The target was a four-helix bundle protein from Cytophagales, and the sequence used may represent a single domain of it. The binding site lay mainly across its helices, with a contribution from loop residues near the N-terminus. The binder was an antibody Fv, and residues are numbered sequentially along each chain, without a standard antibody scheme.

Target sequence: MDNAMEDTVNEFWVLEPGAVYEQKPNAILDKSFAFAIRIIKLHKWLHKKHIDIAPLAKQVLRSGTSIGANAEEADAAFTKKEFASKLGISLKEAKETRYWLRLLHATEYIDEAMFTSLHTDTNELMRLLIAILKTTRESLR

Starting design: VH: EVKLVESGGGLVKPGGSLKLSCTASGITDNTQKMSWVRQIPEKRLEWVASIFYVGTTYYPDSVKGRFTISRDNVRNILYLQMSSLRSEDTALYYCARGTAFAYWGQGTLVTVSS VL: DIVMTQAAFSNPVTLGTSASISCRSTKSLAYSPDLQGLYWYLQKPGQSPQLLIYQATNRFSGVPDRFSSSGSGTDFTLRISRVEAEDVGVYYCAQDYLLTVTFGGGTKLEIK

Predicted starting complex, target first:
């Protein structure tokens, strides 16, 4: 059985009943965009203060901004399978970004306050992506 | 060292309006999410508004349509415009910074009473 | 809405012994111990709340290692080893699932 005419990407965003969405119809898009801005500022700061780590800073910039870019591609998908595939890439990029942030912290390129702030936001994105992917994949059964 | 100082609290009648401010100093990264959290007389904490650097806002149903959060990213000032105030809005209002609410001010008291 | 439930009082503890404070949510806050939207705060008498633990397992900067948090899904516990007099206050858990934040009612830590 196939209900394909009901499989638009905009109908697959999953939020809990009673969540506040009136101002933010797509929380992952909004939050990932805000995060990308923070990553760009981190990259500028690393470039200015720690030019010696520039190759890693470039990796953080790529992975951190790719979370939202892939979520935007998922929003444009025509099928649930395409949506889940693109959003899965966002989740992989978020995991990679978390690894880079942990590494920068462990090697003292970023301090504890900067790490806690970015780490918290990265984990929030991961939780949202996992929740959306779980619901989307369950609806494909 | 991050320091948050709230101001603008006071006594107001039901149906009235009040604007709160929170000034931040010691900020090296002004892109963090900012929030207002109130403490009701029974010591319960209640989140009332959040705003992202880019201006995106979130509110619980209890204050939606009556409260407006805004921020000045250049001066590092957070605002809360409250209108149609009710007695149940009486609380100590804290400014908080970051998604984890890592930094808090000392609060400013709002009393809504006839 | 996700309701966060805490007992209003802990069992009184003797200084230097361990205390545990429980928090329960009406909905699972995550699927793994290190990726959950759960937070612990301490409000000492006359002070603003202060962050102790973010996202279930991470101690905030400057928080002594005698504070730890465990649990997952719907049940969470804050543990304080070697309780000190300065630990007196009200402990709040909170969740930030999706777009909303809700706090527990707070648990007052009492010293005998």
């Amino acid at each position: 059985m196939d209900n394909a005419m009901e499989d638009t990407v905009n109908e697959f965003w999953v939020l809990e009943p009673g969540a506040v969405y009136e101002q933010k119809p797509n929380a992952i898009l909004d939050k990932s965009f805000a995060f990308a801005i923070r990553i760009i500022k981190l990259h500028k700061w690393l470039h200015k203060k720690h030019i010696d780590i520039a190759p890693l800073a470039k990796q953080v910039l790529r992975s951190g901004t790719s979370i939202g870019a892939n979520a935007e591609e998922a929003d444009a998908a025509f099928t649930k399978k395409e949506f889940a595939s693109k959003l899965g890439i966002s989740l992989k990029e978020a995991k990679e970004t978390r690894y880079w942030l942990r590494l920068l912290h462990a090697t003292e390129y970023i301090d504890e306050a900067m790490f806690t702030s970015l780490h918290t936001d990265t984990n929030e994105l991961m939780r949202l992506l996992i929740a959306i992917l779980k619901t989307t994949r369950e609806s494909l059964r | 060292e991050v320091k948050l100082v709230e101001s603008g609290g006071g006594l107001v009648k039901p149906g009235g309006s009040l604007k709160l401010s929170c000034t931040a100093s010691g900020i090296t990264d002004n892109t963090q999410k900012m929030s207002w959290v109130r403490q009701i007389p029974e010591k319960r904490l209640e989140w009332v508004a959040s705003i992202f650097y880019v201006g995106t806002t979130y509110y619980p149903d209890s204050v939606k349509g009556r409260f407006t959060i805004s921020r000045d990213n250049v001066r590092n000032i957070l605002y809360l415009q409250m209108s149609s105030l009710r007695s149940e809005d009486t609380a100590l209002y804290y400014c908080a910074r970051g998604t984890a609410f890592a930094y808090w001010g000392q609060g400013t008291l709002v009393t809504v009473s006839s | 809405d996700i309701v966060m439930t805490q007992a209003a009082f802990s069992n009184p503890v003797t200084l230097g012994t361990s205390a545990s404070i429980s928090c329960r949510s009406t909905k699972s806050l995550a699927y793994s111990p290190d990726l959950q939207g759960l937070y612990w705060y301490l409000q000492k008498p006359g002070q603003s709340p202060q962050l102790l633990i973010y996202q279930a397992t991470n101690r905030f900067s400057g928080v002594p290692d005698r504070f730890s948090s465990s649990g997952s899904g719907t049940d969470f516990t804050l543990r304080i080893s070697r309780v000190e007099a300065e630990d007196v206050g009200v402990y709040y858990c909170a969740q930030d699932y999706l777009l909303t934040v809700t706090f527990g009612g707070g648990t007052k830590l009492e010293i005998k």

In the starting model, VH faced the helical stretch of the target from K31 to K41 and also reached S117, T120 and D121. VL covered the surface from E112 to I130, along with the loop residues L15 and E16. All structures and effects described here were computed, and none was measured. Each variant was built on, and compared with, the best design up to that point, termed the reference.

## VL G37N

Relative to the reference, VL G37N caused a large deterioration in predicted binding. The glycine, in CDR-L1, had only grazed target R127, and the variant gave no reliable model of the complex. Glycine needs little room and permits backbone angles that most residues resist, so asparagine may have crowded the site or distorted the loop. The glycine was kept.

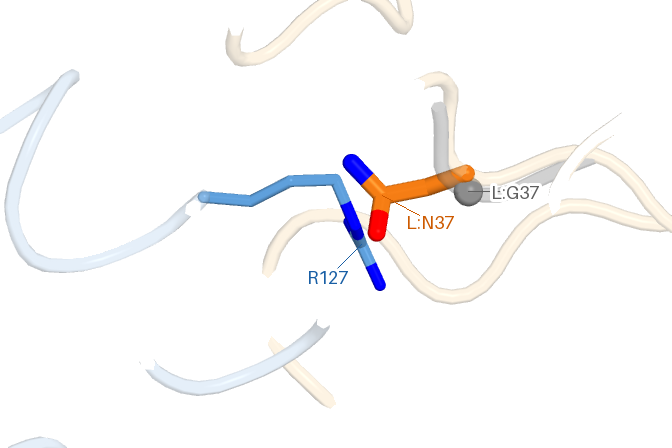
VL G37N laid onto the reference pose near R127, with the old residue in gray, the new side chain in orange and the target in blue. Throughout, dashed lines are the polar contacts of just the one model drawn; the text follows the consensus of the predictions, so the two can differ.

## VL L98N

All told, the VL L98N variant was predicted to bind about as well as the reference. The CDR-L3 leucine had rested against target L15 and E16, whereas asparagine touched only L15. Elsewhere, VH V54 gained contact with target A34, and VH K33 no longer lay close to the similarly charged target K31. Full hydrophobic contact with the target loop thus appeared dispensable. The mutation was not carried forward.

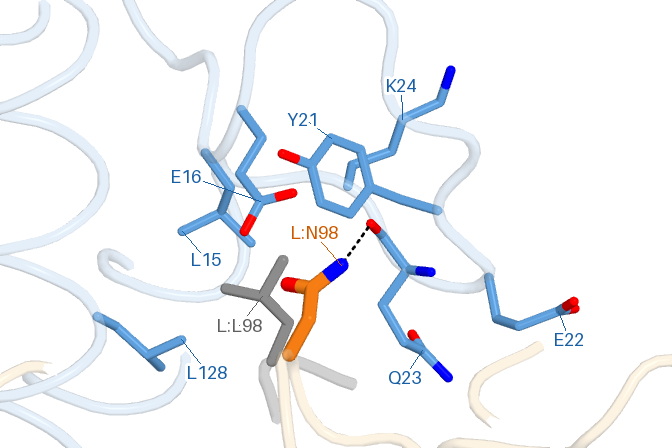
VL L98N beside the target loop residues L15 and E16.

## VL L35F

When VL L35F was introduced, predicted binding fell sharply. This CDR-L1 leucine had nestled against target N123, M126 and R127, which lie on neighbouring turns of a helix. With phenylalanine, the complex could not be modelled with confidence. Both side chains are hydrophobic, so the likely difficulty was shape: a larger, rigid ring may not fit where a branched aliphatic group did. Leucine was retained.

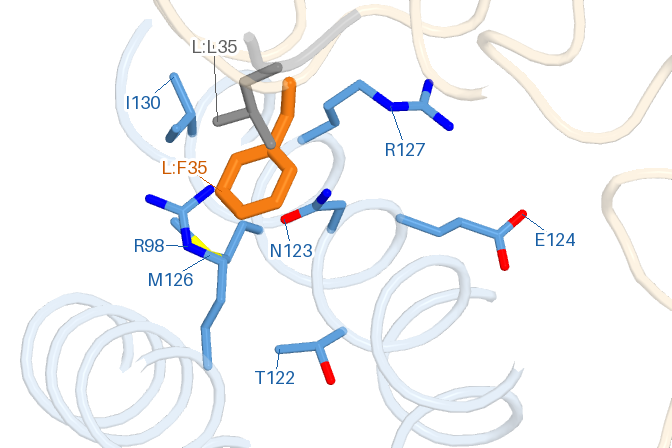
VL L35F superimposed on the reference pose, with target N123, M126 and R127.

## VL Y31K

For VL Y31K, modelled binding deteriorated greatly against the reference. The tyrosine, also in CDR-L1, had lain against target I130, and no dependable pose emerged for the lysine variant. Lysine would bring a positive charge to a nonpolar contact close to target R127, so charge repulsion and the cost of shedding water were both plausible causes. The variant was discarded.

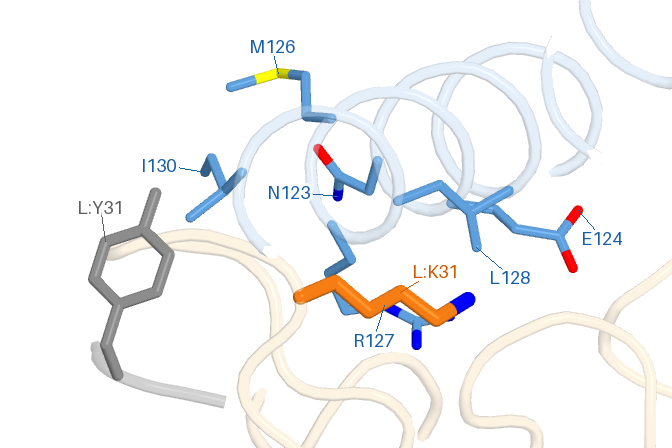
VL Y31K placed on the reference pose, near target R127 and I130.

## VH T31Q

Overall, the VH T31Q variant was predicted to bind far more weakly. The CDR-H1 threonine had formed a hydrogen bond with target R38 and made close contact with both R38 and K41. Glutamine left the binding pose uncertain. It too can form hydrogen bonds, but its polar group sits farther from the backbone, which suggested that this position needed the short reach of threonine. The reference was unchanged.

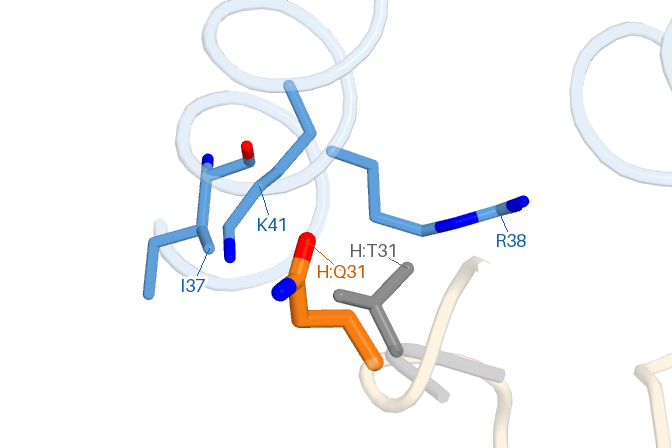
VH T31Q with target I37, R38 and K41.

## VH F52E

With VH F52E in place, predicted binding went up. The CDR-H2 phenylalanine had leaned on target K31 and A34, whereas glutamate formed a salt bridge with K31. Nearby, VH K33 gained a salt bridge to target E124, VH T56 a hydrogen bond to target D30, and VH V54 a contact with target A34.

In the starting design, VH K33 and target K31 had been close together, and a carboxylate beside them may have eased their repulsion. The gain could have arisen from the new charge pair, the neighbouring adjustments, or both. This variant became the reference.

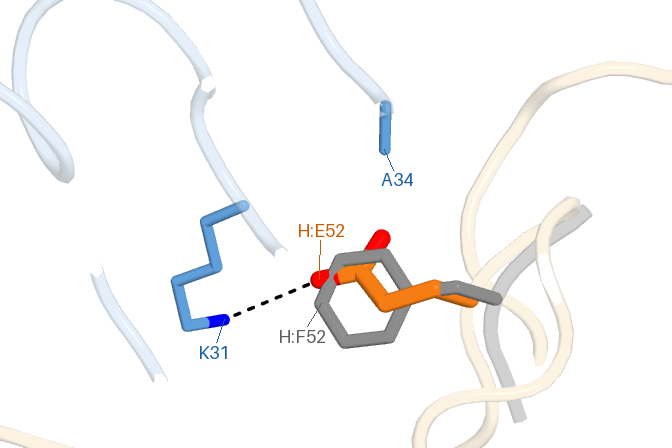
VH F52E beside target K31 and A34.

## VH E52Y

Against this new reference, VH E52Y weakened computed binding. Tyrosine touched target K31 and formed a hydrogen bond with it, but the salt bridge was gone. The hydrogen bond from VH T56 to target D30 also disappeared, as did a salt bridge between the framework residue VH K64 and target E22. In this background, a neutral hydroxyl on a bulky ring seemed a poor substitute for the carboxylate. Glutamate was kept.

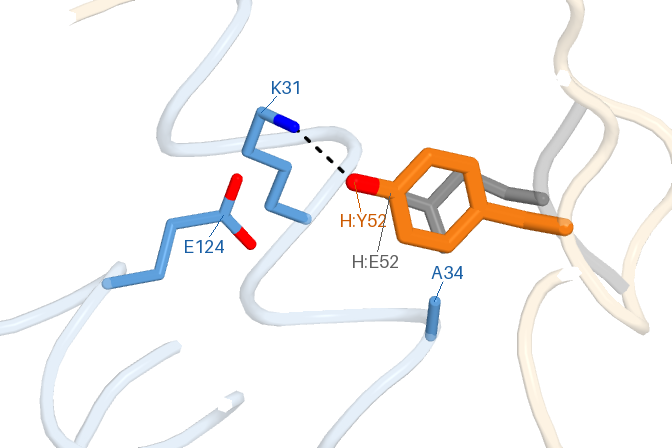
VH E52Y with target K31, A34 and E124.

## VH V54R

On balance, the VH V54R variant was predicted to bind the target more strongly. The CDR-H2 valine had contacted target F33 and A34. Arginine kept the F33 contact, lay along target D30 and made a backbone hydrogen bond to it. Its long aliphatic stem can cover an aromatic surface, and its charge may suit the acidic neighbour, although no salt bridge to D30 was modelled.

The contacts of CDR-H1 changed too. VH D29 moved against target R38 and gained a salt bridge to K41, while VH T31 exchanged its packing with R38 and K41 for contact with A34. The salt bridge from VH K33 to target E124 was lost. The benefit may therefore have reflected a wider resettling of VH on the helix. The F52E/V54R double mutant became the reference.

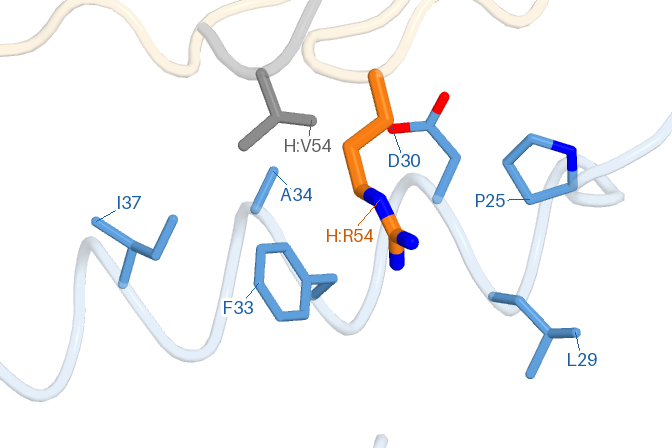
VH V54R with target D30, F33 and A34.

## VL Y39F

When VL Y39F was made, predicted binding stayed essentially where it was. The CDR-L1 tyrosine had only brushed target R127, and phenylalanine made no persistent contact with the target. The hydroxyl apparently contributed little at this peripheral position. The mutation was not adopted.

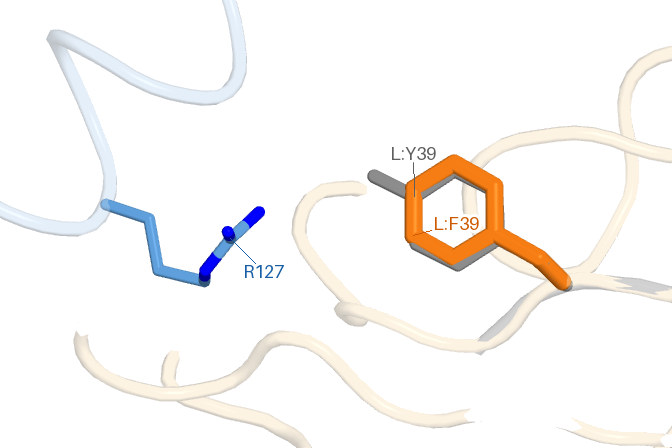
VL Y39F near target R127.

## VL F60Y

VL F60Y left modelled binding much the same as in the reference. Both rings at this CDR-L2 position rested on target T116, and the added hydroxyl found no hydrogen-bonding partner on the target. VL Y97 gained a backbone hydrogen bond to target R127. Meanwhile, VH Q32 lost its hydrogen bond to target S117, and VL L35 and L99 lost contact with target R127 and A27, respectively. These shifts had no clear net effect, and phenylalanine stayed.

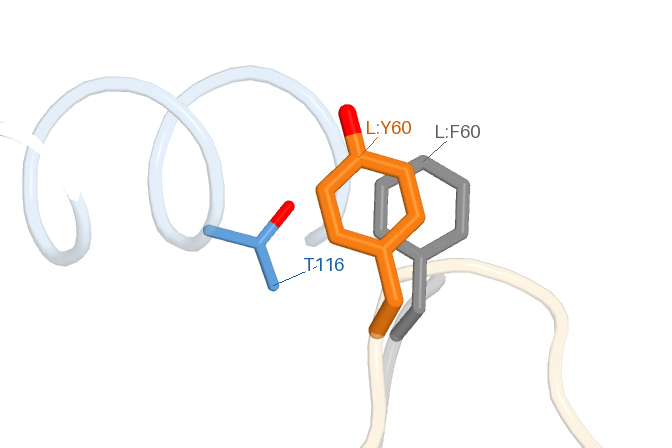
VL F60Y against target T116.

## VH E52F

Taken as a whole, the VH E52F variant was predicted to bind much like the reference. This reversion exchanged the salt bridge to target K31 for nonpolar contact with A27, while keeping contact with D30 and K31. In the same loop, VH Y53 gained a backbone hydrogen bond to target D30, VH R54 reached P25, and VH T56 reached N26. The VH D29 salt bridge to target K41 and the VL Q55 packing with T120 were lost, but so was the unfavourable proximity of VH K33 to target K31.

Glutamate had outperformed phenylalanine when VH position 54 was valine, yet the two were comparable beside arginine. The additional CDR-H2 contacts may have compensated for the missing charge pair, making its value dependent on context. The reference kept E52.

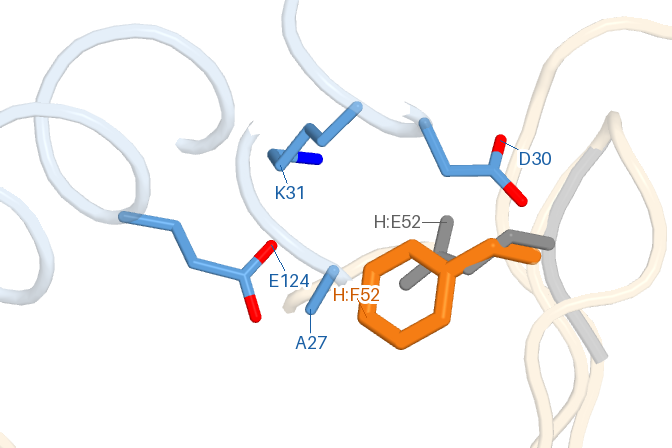
VH E52F with target A27, D30 and K31.

## VL Y54L

On making VL Y54L, predicted binding held roughly steady. This framework tyrosine had covered target T116 and T120 and formed a hydrogen bond with H119, whereas leucine retained only the T116 contact. The adjacent VL Q55 lost its packing with T120 and its hydrogen bonds to T120 and N123, but formed a new one to R127. VH T31 regained contact with target R38. The contacts did not readily explain why so much polar bonding could be lost without penalty. Tyrosine was retained.

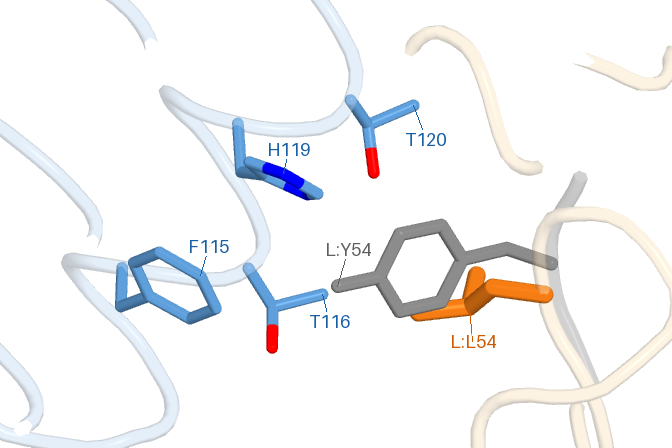
VL Y54L with target T116, H119 and T120.

## VL L98I

With VL L98I, computed binding persisted at about the reference level. Like asparagine earlier, isoleucine kept the contact with target L15 and lost that with E16. Since a polar residue and a β-branched hydrophobic one were both tolerated, this position appeared to have loose requirements. Leucine remained in the reference.

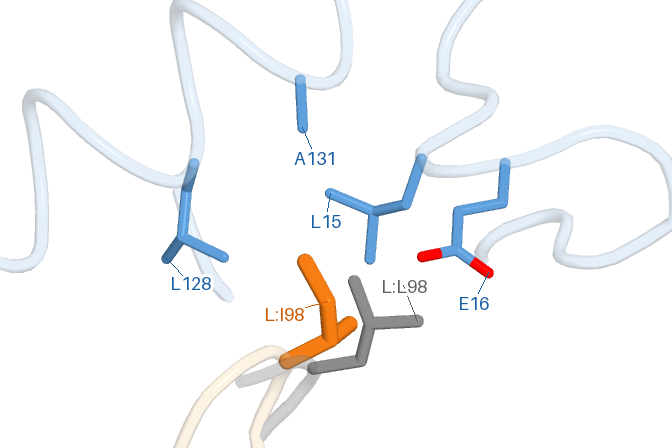
VL L98I beside target L15 and E16.

## VL Y31I

All told, the VL Y31I variant was expected to bind no differently from the reference. In that design, the tyrosine lay against target R127 and A131, and isoleucine instead touched R127 and I130. Elsewhere, VH T28 and Y53 gained backbone hydrogen bonds to target K41 and D30, respectively, and VH T56 gained contact with P25. Set beside the lysine variant, albeit in a different VH background, this suggested that an uncharged hydrophobic side chain mattered more than an aromatic ring. The mutation was not carried forward.

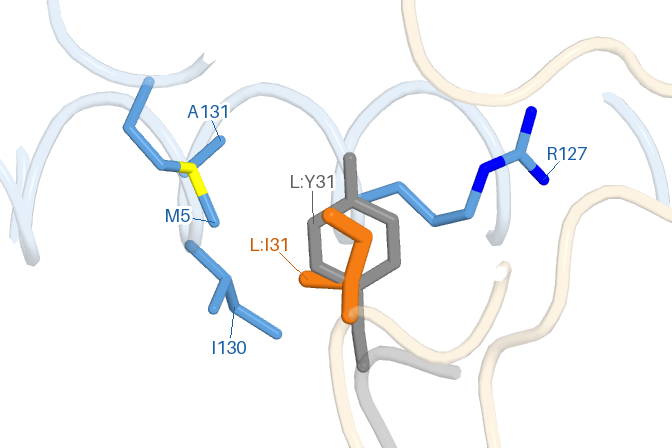
VL Y31I with target R127, I130 and A131.

## The resulting design

The best design overall carried VH F52E/V54R with an unchanged VL. It was predicted to bind far better than the starting design, and its interface was modelled with confidence.

Final design: VH: EVKLVESGGGLVKPGGSLKLSCTASGITDNTQKMSWVRQIPEKRLEWVASIEYRGTTYYPDSVKGRFTISRDNVRNILYLQMSSLRSEDTALYYCARGTAFAYWGQGTLVTVSS VL: DIVMTQAAFSNPVTLGTSASISCRSTKSLAYSPDLQGLYWYLQKPGQSPQLLIYQATNRFSGVPDRFSSSGSGTDFTLRISRVEAEDVGVYYCAQDYLLTVTFGGGTKLEIK

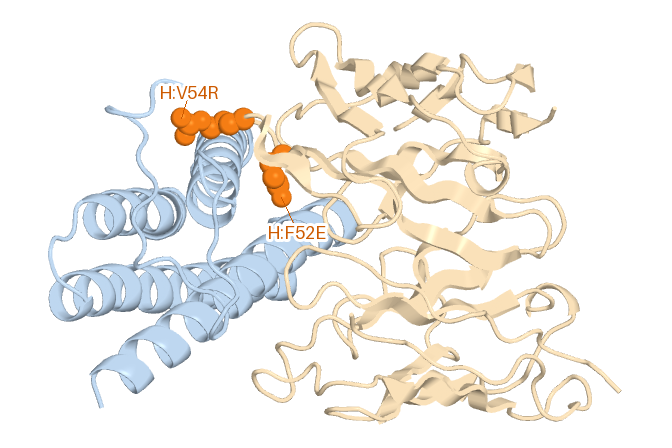
The final complex, with the target in pale blue, the binder in pale orange and the side chains of VH E52 and R54 as orange spheres.

## What the target required of a binder

The predictions favoured a CDR-H2 fitted closely to target D30, K31 and F33. At VH 54, arginine was preferred to valine, and with VH G55 and T56 it formed a cluster of hydrogen bonds around D30. At VH 52, glutamate supplied a counter-charge for K31, although phenylalanine served equally once R54 was present, and tyrosine was unfavourable in the one background tested. Farther along that helix, target R38 and K41 were met by the acidic VH D29, whose role was not tested by mutation. R38 also bonded to the short, polar VH T31, where the longer glutamine was strongly disfavoured.

On the target surface from N123 to A131, the models favoured leucine at VL 35, glycine at VL 37 and an uncharged hydrophobic residue, tyrosine or isoleucine, at VL 31. The changes to avoid were added bulk at VL 35 or 37 and a positive charge at VL 31, near target R127. VL positions 39, 54, 60 and 98 tolerated the substitutions tried, but none of these improved predicted binding.